Substitutions in a minibinder against an Activator of Hsp90 ATPase homologue domain

The target was the Activator of Hsp90 ATPase homologue 1/2-like C-terminal domain-containing protein from Flavobacteriales.

Target sequence: MHEIVLVQQRVNAPAEKVWKAITDKAQMKEWYFDIPDFDLEVHHEFNFYESGEERKFHHHGEILEIIPNEKLKHTWSYPEFSKEKSIVKWKLQENEGGTLVTLTHKGLENFDHLGKDFQKGNFIQGWNEIIGKSLKNFVEN

Starting minibinder: MSYSFFFYRYILLDARSKFSRVPIRIYEDDGGNLLVVAVFRVNDDDDDDDDDDAIDLLERLLSQ

Predicted starting complex, target first:
Amino acid sequence: MHEIVLVQQRVNAPAEKVWKAITDKAQMKEWYFDIPDFDLEVHHEFNFYESGEERKFHHHGEILEIIPNEKLKHTWSYPEFSKEKSIVKWKLQENEGGTLVTLTHKGLENFDHLGKDFQKGNFIQGWNEIIGKSLKNFVEN
Amino acid sequence: MSYSFFFYRYILLDARSKFSRVPIRIYEDDGGNLLVVAVFRVNDDDDDDDDDDAIDLLERLLSQ
């Protein structure tokens, strides 16, 4: 049995603006993460650390699917701690001048064995802040 | 801006359903903006469409 975490937030910006915010590495550095090796290409691999000074957790991703202005799907893993992977998907649905942003994160149970820092509740709290505050503020201001 | 909480929870349990239950939380800020958080539990080892099916189900549940 596996679980899918879903976080959804409407933002007052067109889908193209939201798309650039989640796919342009210079913009991502302003509101999301610093991912200097990011490139928007299927199979491209990228690496980053969580925000802040400690840089405890090496994150790794591989882009699986791109539909411009609509869908970005990539893996999410911690290669220094586990060979297991999870999958993140961004879905953008524009209506009436705004965009409904939906993020799903599937396979988080694969990280349960890594301890309390990798529990589902921490990921949920993180996505709530990232999408509900950081992304929304960035694309609306 | 901080979110005020208005929680409600749906438990959907159906032996034929792809999903066994869906706890949903909704948060609201001062401007009426909603942040929706849901956790879907999948009954089988299903495929690439689980996330899209979860989004579709959430939309139906919130329409009720």

Every structure and effect I describe came from a computed prediction, and none was measured.

Here's my read on the first design, Met1Gln+Asn33Ser+Val37Thr: probably no real difference in predicted affinity. On the binder's third strand, position 37 traded packing against the target's Val7 for a hydrogen bond to its Asn128, while the shorter Ser33 only grazed target Lys136. The binder's first residue remained peripheral. The starting sequence stayed as the template, the best design so far and the basis for the next.

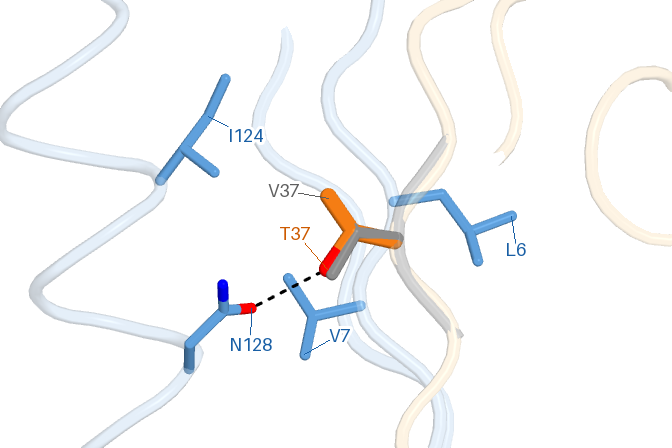
Val37Thr beside target Val7 and Asn128, with the old side chain gray, the new one orange and target residues blue. Here and below, any dashes link polar atoms that lie close in one sampled model; the text counts only contacts that most of the models share.

With Phe40Met+Arg41Glu, predicted binding came out far weaker than for the template. On the third strand, Phe40 had rested against target Leu6, and Arg41 had formed a salt bridge with target Glu3. The variant could not be placed reliably. Losing an aromatic ring and facing one acid with another were both plausible causes.

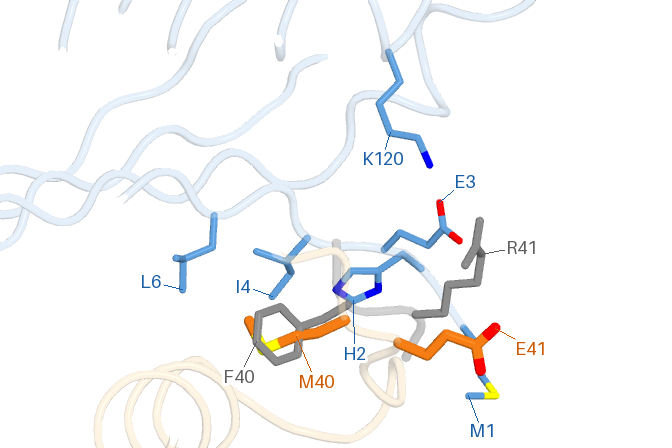
Phe40Met+Arg41Glu with target Glu3, Ile4 and Leu6.

With Asp29Ala+Phe40Ser+Asp50Gly, the binder's modelled hold on the target loosened greatly, again with no dependable binding geometry. Asp29, on the second strand, had hardly reached the target, whereas Asp50, in the binder's helix, had hydrogen-bonded to target His2. Serine offers little to replace Phe40's packing, and glycine tends to destabilize helices, so either could have contributed.

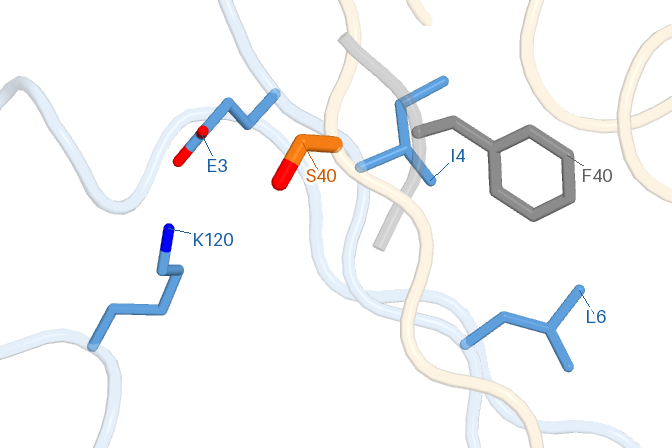
Phe40Ser, laid onto the template's pose, near target Ile4 and Leu6.

My read on Asn33Gln+Val42Asn was a large loss in predicted affinity. Gln33 added hydrogen bonds to target Asn12 and Lys136. At the other end of the third strand, Asn42 kept the backbone pairing with target His2 but lost valine's packing against His2 and Ile4. I suspected that this nonpolar contact mattered more than the added bonds.

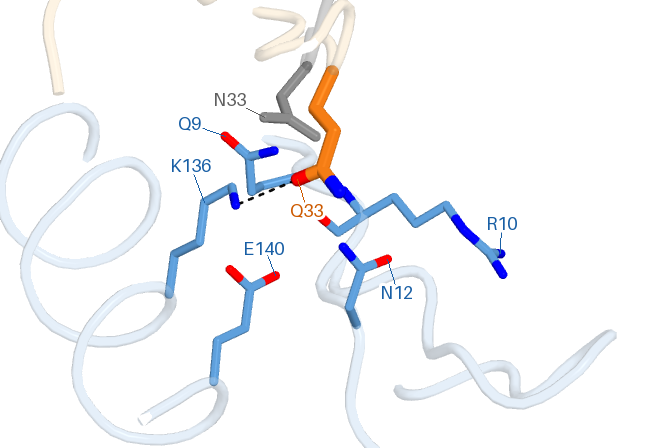
Asn33Gln with target Gln9, Asn12 and Lys136.

With Arg21Ser+Val37Thr+Asp50Ile, computed binding came out stronger, and this design became the template. Ile50 exchanged aspartate's hydrogen bond to target His2 for hydrophobic contact with target Ile4. Thr37 again bonded to target Asn128, and position 21, on the second strand, had no lasting contact before or after. Thr37 had already appeared in a neutral design, which made Ile50 a tempting explanation, but nothing isolated it.

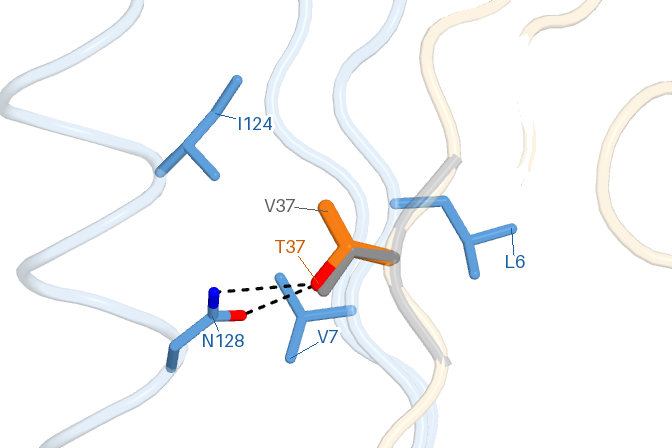
Val37Thr among target Val7, Ile124 and Asn128.

With Pro23Asp+Asn33Ser, the predicted hold tightened, and both substitutions were carried forward. Ser33 hydrogen-bonded to target Gln9 where asparagine had leaned on target Lys136, while the binder's Tyr3 lost its contacts with target Gln9 and Gly132. Position 23 had no persistent target contact, but removing a proline may have steadied the second strand. Ser33 had brought no evident gain in different company, so I could not credit it alone.

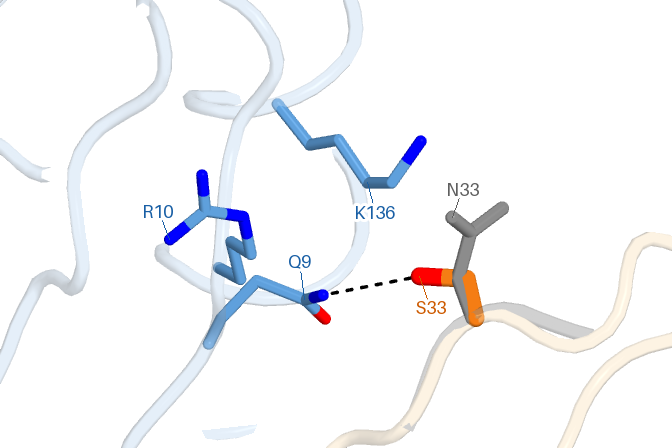
Asn33Ser near target Gln9, Arg10 and Lys136.

I read Ser33Leu+Val42Asn+Ile50Trp as a large drop in expected affinity, so the template stood. Leu33 gave up the bond to target Gln9 and lay against target Val7 and Asn128 as the binder shifted position. Asn42 lost its backbone pairing with target His2, and the bulky Trp50 settled against target His2 and Lys106. Neither still covered target Ile4, which may have been part of the cost.

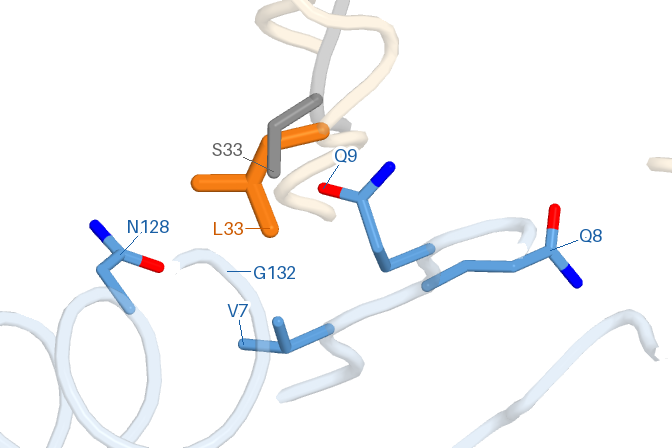
Ser33Leu, with the old binder laid onto the new pose, near target Val7, Gln9 and Asn128.

With Met1Gln+Ala38Val+Arg41Lys, predicted binding came out about equal to the template, which I kept as the reference. In the middle of the third strand, Val38 retained its backbone bond to target Leu6 and added side-chain contact. Lys41 still touched target Glu3 but lacked the salt bridge, and Gln1 had no stable partner. These effects were either small or offset one another.

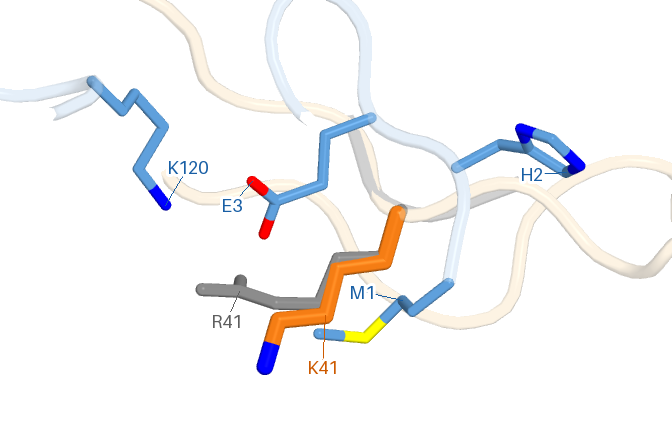
Arg41Lys with the target's Met1, Glu3 and Lys120.

With Leu34Phe+Val42Arg, the modelled hold loosened, and neither substitution was kept. Position 34 bonded to target Gln9 through its backbone, which phenylalanine did too. Arg42 stayed paired with target His2 but no longer reached target Ile4, and the binder's Ser33 lost its bond to Gln9. A long, charged side chain seemed a poor replacement for compact valine beside a hydrophobic residue.

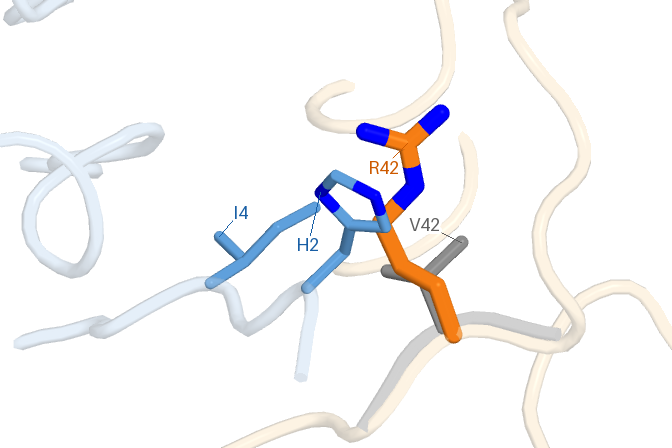
Val42Arg beside target His2 and Ile4.

My read on Phe19Trp+Tyr27Phe+Asp51Leu was a steep fall in predicted affinity. From the binder's helix, Asp51 had made a salt bridge to target Lys89 and a hydrogen bond to target Thr104. Leucine could make neither, and sat against target Lys91 and Thr102 instead. That offered a likely explanation, although the loop and second-strand substitutions at 19 and 27, which lost only faint contacts, might have disturbed the binder's fold.

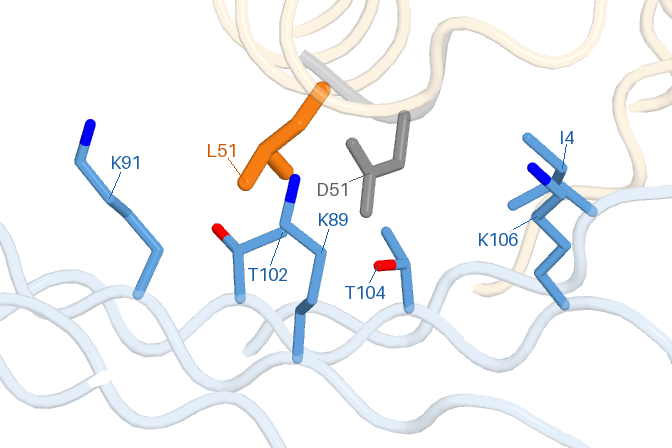
Asp51Leu among target Lys89, Lys91, Thr102 and Thr104.

With Phe5Leu+Asp14Pro+Val36Leu, computed binding came out stronger, giving a new template. On the third strand, Leu36 preserved the backbone pairing with target Gln8, and its longer side chain now lay against that residue too. The binder's Met1 gained contact with target Lys133, and its Tyr3 bonded to the backbone of target Gly132. Leu5 in the first strand and Pro14 in a loop made no sustained target contact, so any contribution from them was presumably indirect.

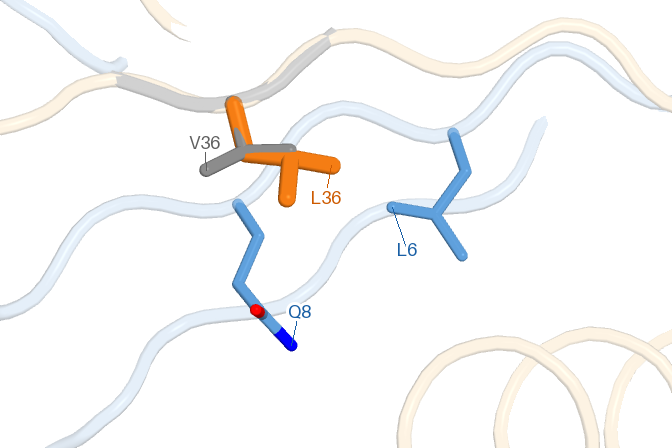
Val36Leu next to target Leu6 and Gln8.

With Val39Asp+Ile50Val, the predicted hold loosened, and the template stayed. Val39, on the third strand, had rested against target Glu3. Aspartate there formed a salt bridge with target Lys120 but also brought its negative charge close to Glu3, and repulsion may have outweighed attraction. Val50 still touched target Ile4, while the binder's Met1 and Tyr3 lost their recent gains.

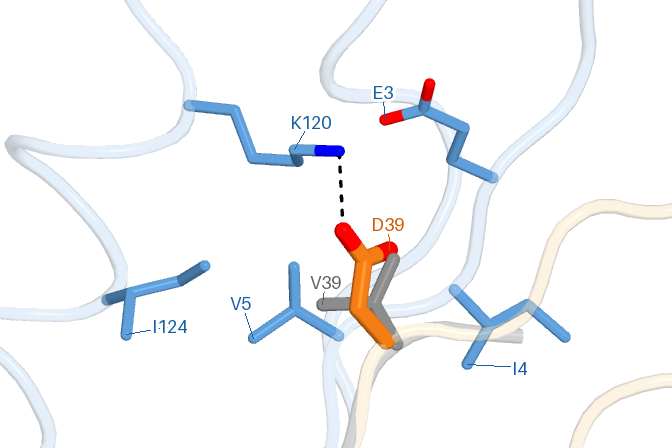
Val39Asp with target Glu3, Val5 and Lys120.

I read Leu34Tyr+Ile50Ser+Ile55Val as probably no real change in computed affinity, and it was not adopted. Tyr34 kept the backbone bond to target Gln9. In the helix, Ser50 swapped packing against target Ile4 for a hydrogen bond to target Lys106, and the smaller Val55 only skimmed target Thr102 and Thr104. New contacts from the binder's Tyr3 may have compensated, but position 50 apparently did not have to be hydrophobic.

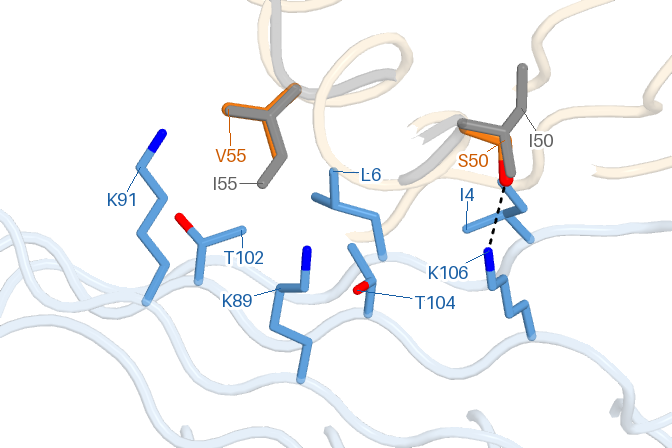
Ile50Ser+Ile55Val near target Ile4, Thr102, Thr104 and Lys106.

With Leu35Asp+Val39Trp+Val42His, all on the third strand, predicted binding came out far weaker. Leu35 had lain against Asn128 in a target helix; aspartate contacted target Gln9 instead, and the binder's Thr37 lost its hydrogen bond to Asn128. Trp39 spanned target Glu3 and Lys120, and His42 retained contact with target His2 and Ile4. Lost Ile4 packing therefore could not explain this result, leaving the new charge or the added bulk as candidates.

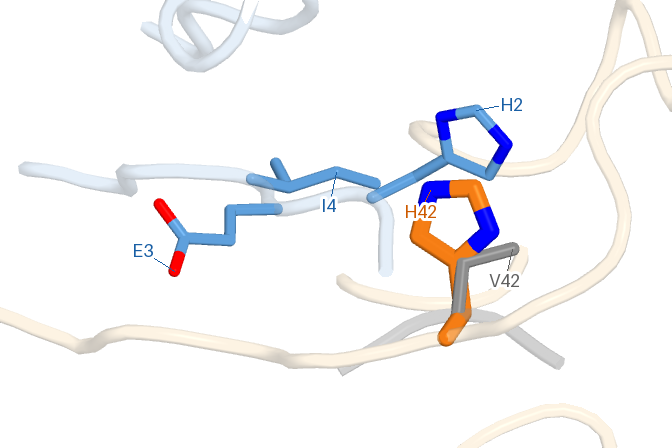
Val42His beside target His2, Glu3 and Ile4.

With Phe40Arg+Ala54Trp, the modelled hold loosened sharply. Arg40 maintained the backbone bond to target Ile4 but lost phenylalanine's contact with target Leu6. Trp54 reached Leu6 from the binder's helix, where alanine had scarcely met the target, yet that did not rescue the design. The binder's Val39 and Val42 also lost packing, suggesting that charge, bulk or both had disrupted this hydrophobic patch.

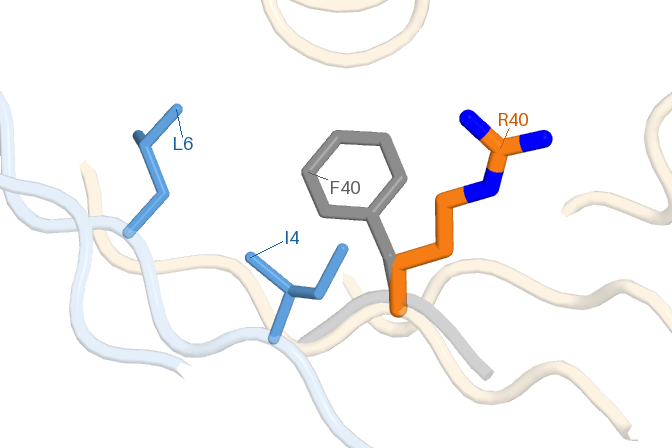
Phe40Arg with target Ile4 and Leu6.

My read on Leu35Arg+Thr37Ile+Val39Leu was a large loss in expected affinity. No trustworthy arrangement of the complex emerged, so I could reason only from the template, where Leu35 and Thr37 both engaged target Asn128 and Val39 met target Glu3. Arginine introduced a charge, isoleucine removed a hydrogen-bonding hydroxyl, and leucine favors strands less than valine does. Any of these could have mattered.

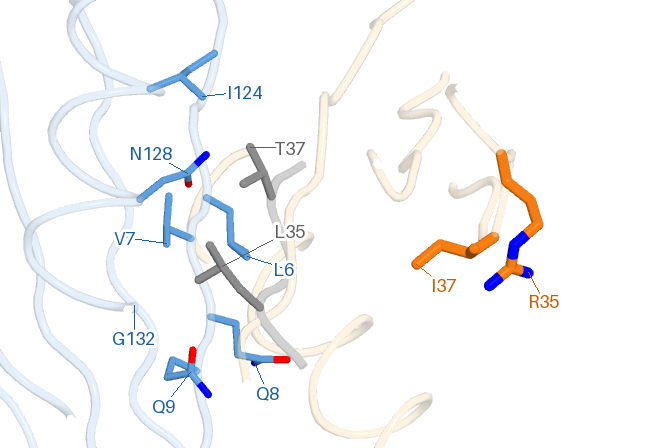
Leu35Arg+Thr37Ile, laid onto the template's pose, near target Val7, Ile124 and Asn128.

With Met1Gln+Arg41Lys, the predicted hold was essentially unchanged, and the template remained. Gln1 replaced methionine's packing against target Lys133 with a backbone hydrogen bond. Lys41 again touched target Glu3 without arginine's salt bridge, suggesting that this particular bridge was dispensable, at least when the positive charge was preserved.

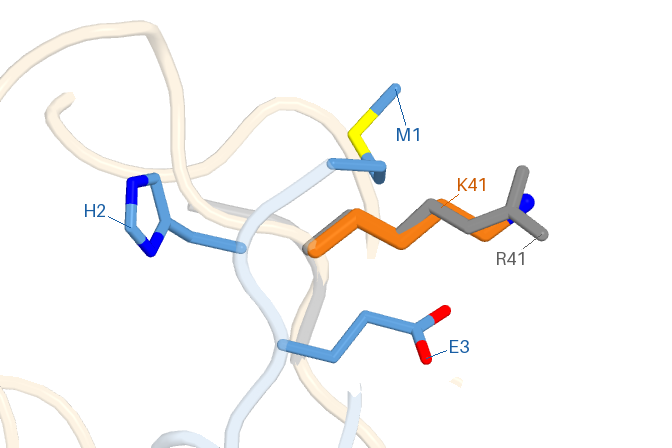
Arg41Lys beside the target's Met1, His2 and Glu3.

The best design overall carried Phe5Leu+Asp14Pro+Arg21Ser+Pro23Asp+Asn33Ser+Val36Leu+Val37Thr+Asp50Ile. It was predicted to bind far better than the starting design, with a confidently modelled interface.

Its sequence was: MSYSLFFYRYILLPARSKFSSVDIRIYEDDGGSLLLTAVFRVNDDDDDDIDDDAIDLLERLLSQ

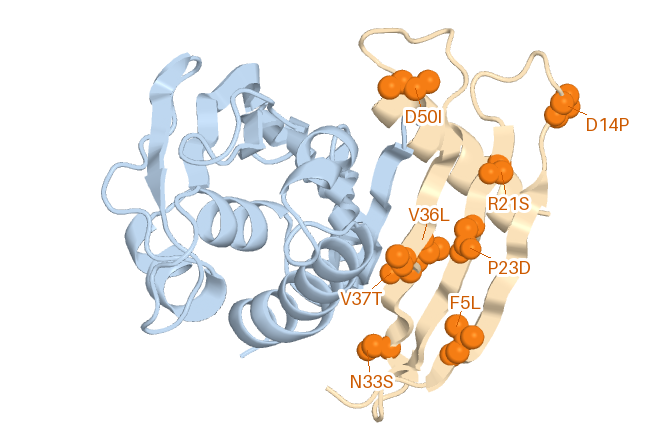
The whole final complex, with the target pale blue, the binder pale orange and side chains that differ from the start as orange spheres.

So what did this target want from a binder? The predictions favored a strand paired with the target's own, with binder positions 34, 36, 38, 40 and 42 making backbone hydrogen bonds to target Gln9, Gln8, Leu6, Ile4 and His2. They favored nonpolar side chains over that pairing: Phe40 and the helix's Leu58 on target Leu6, a compact Val42 on target Ile4, and Leu36 along target Gln8. Toward target Asn128, they favored a hydrophobic Leu35 beside a hydrogen-bonding Thr37. In the binder's helix, the best design offered acidic Asp51 and Asp52 to target Lys89 and Ile50 to target Ile4, although serine at 50 appeared in an equally rated design. Position 41, near target Glu3, accepted either arginine or lysine.

The predictions disfavored designs that replaced Phe40, put polar or charged residues at 42, charged position 35, placed an acid at 39 or 41 near target Glu3, or removed the acid at 51. Since every substitution came with others, these preferences remained inferences from combinations.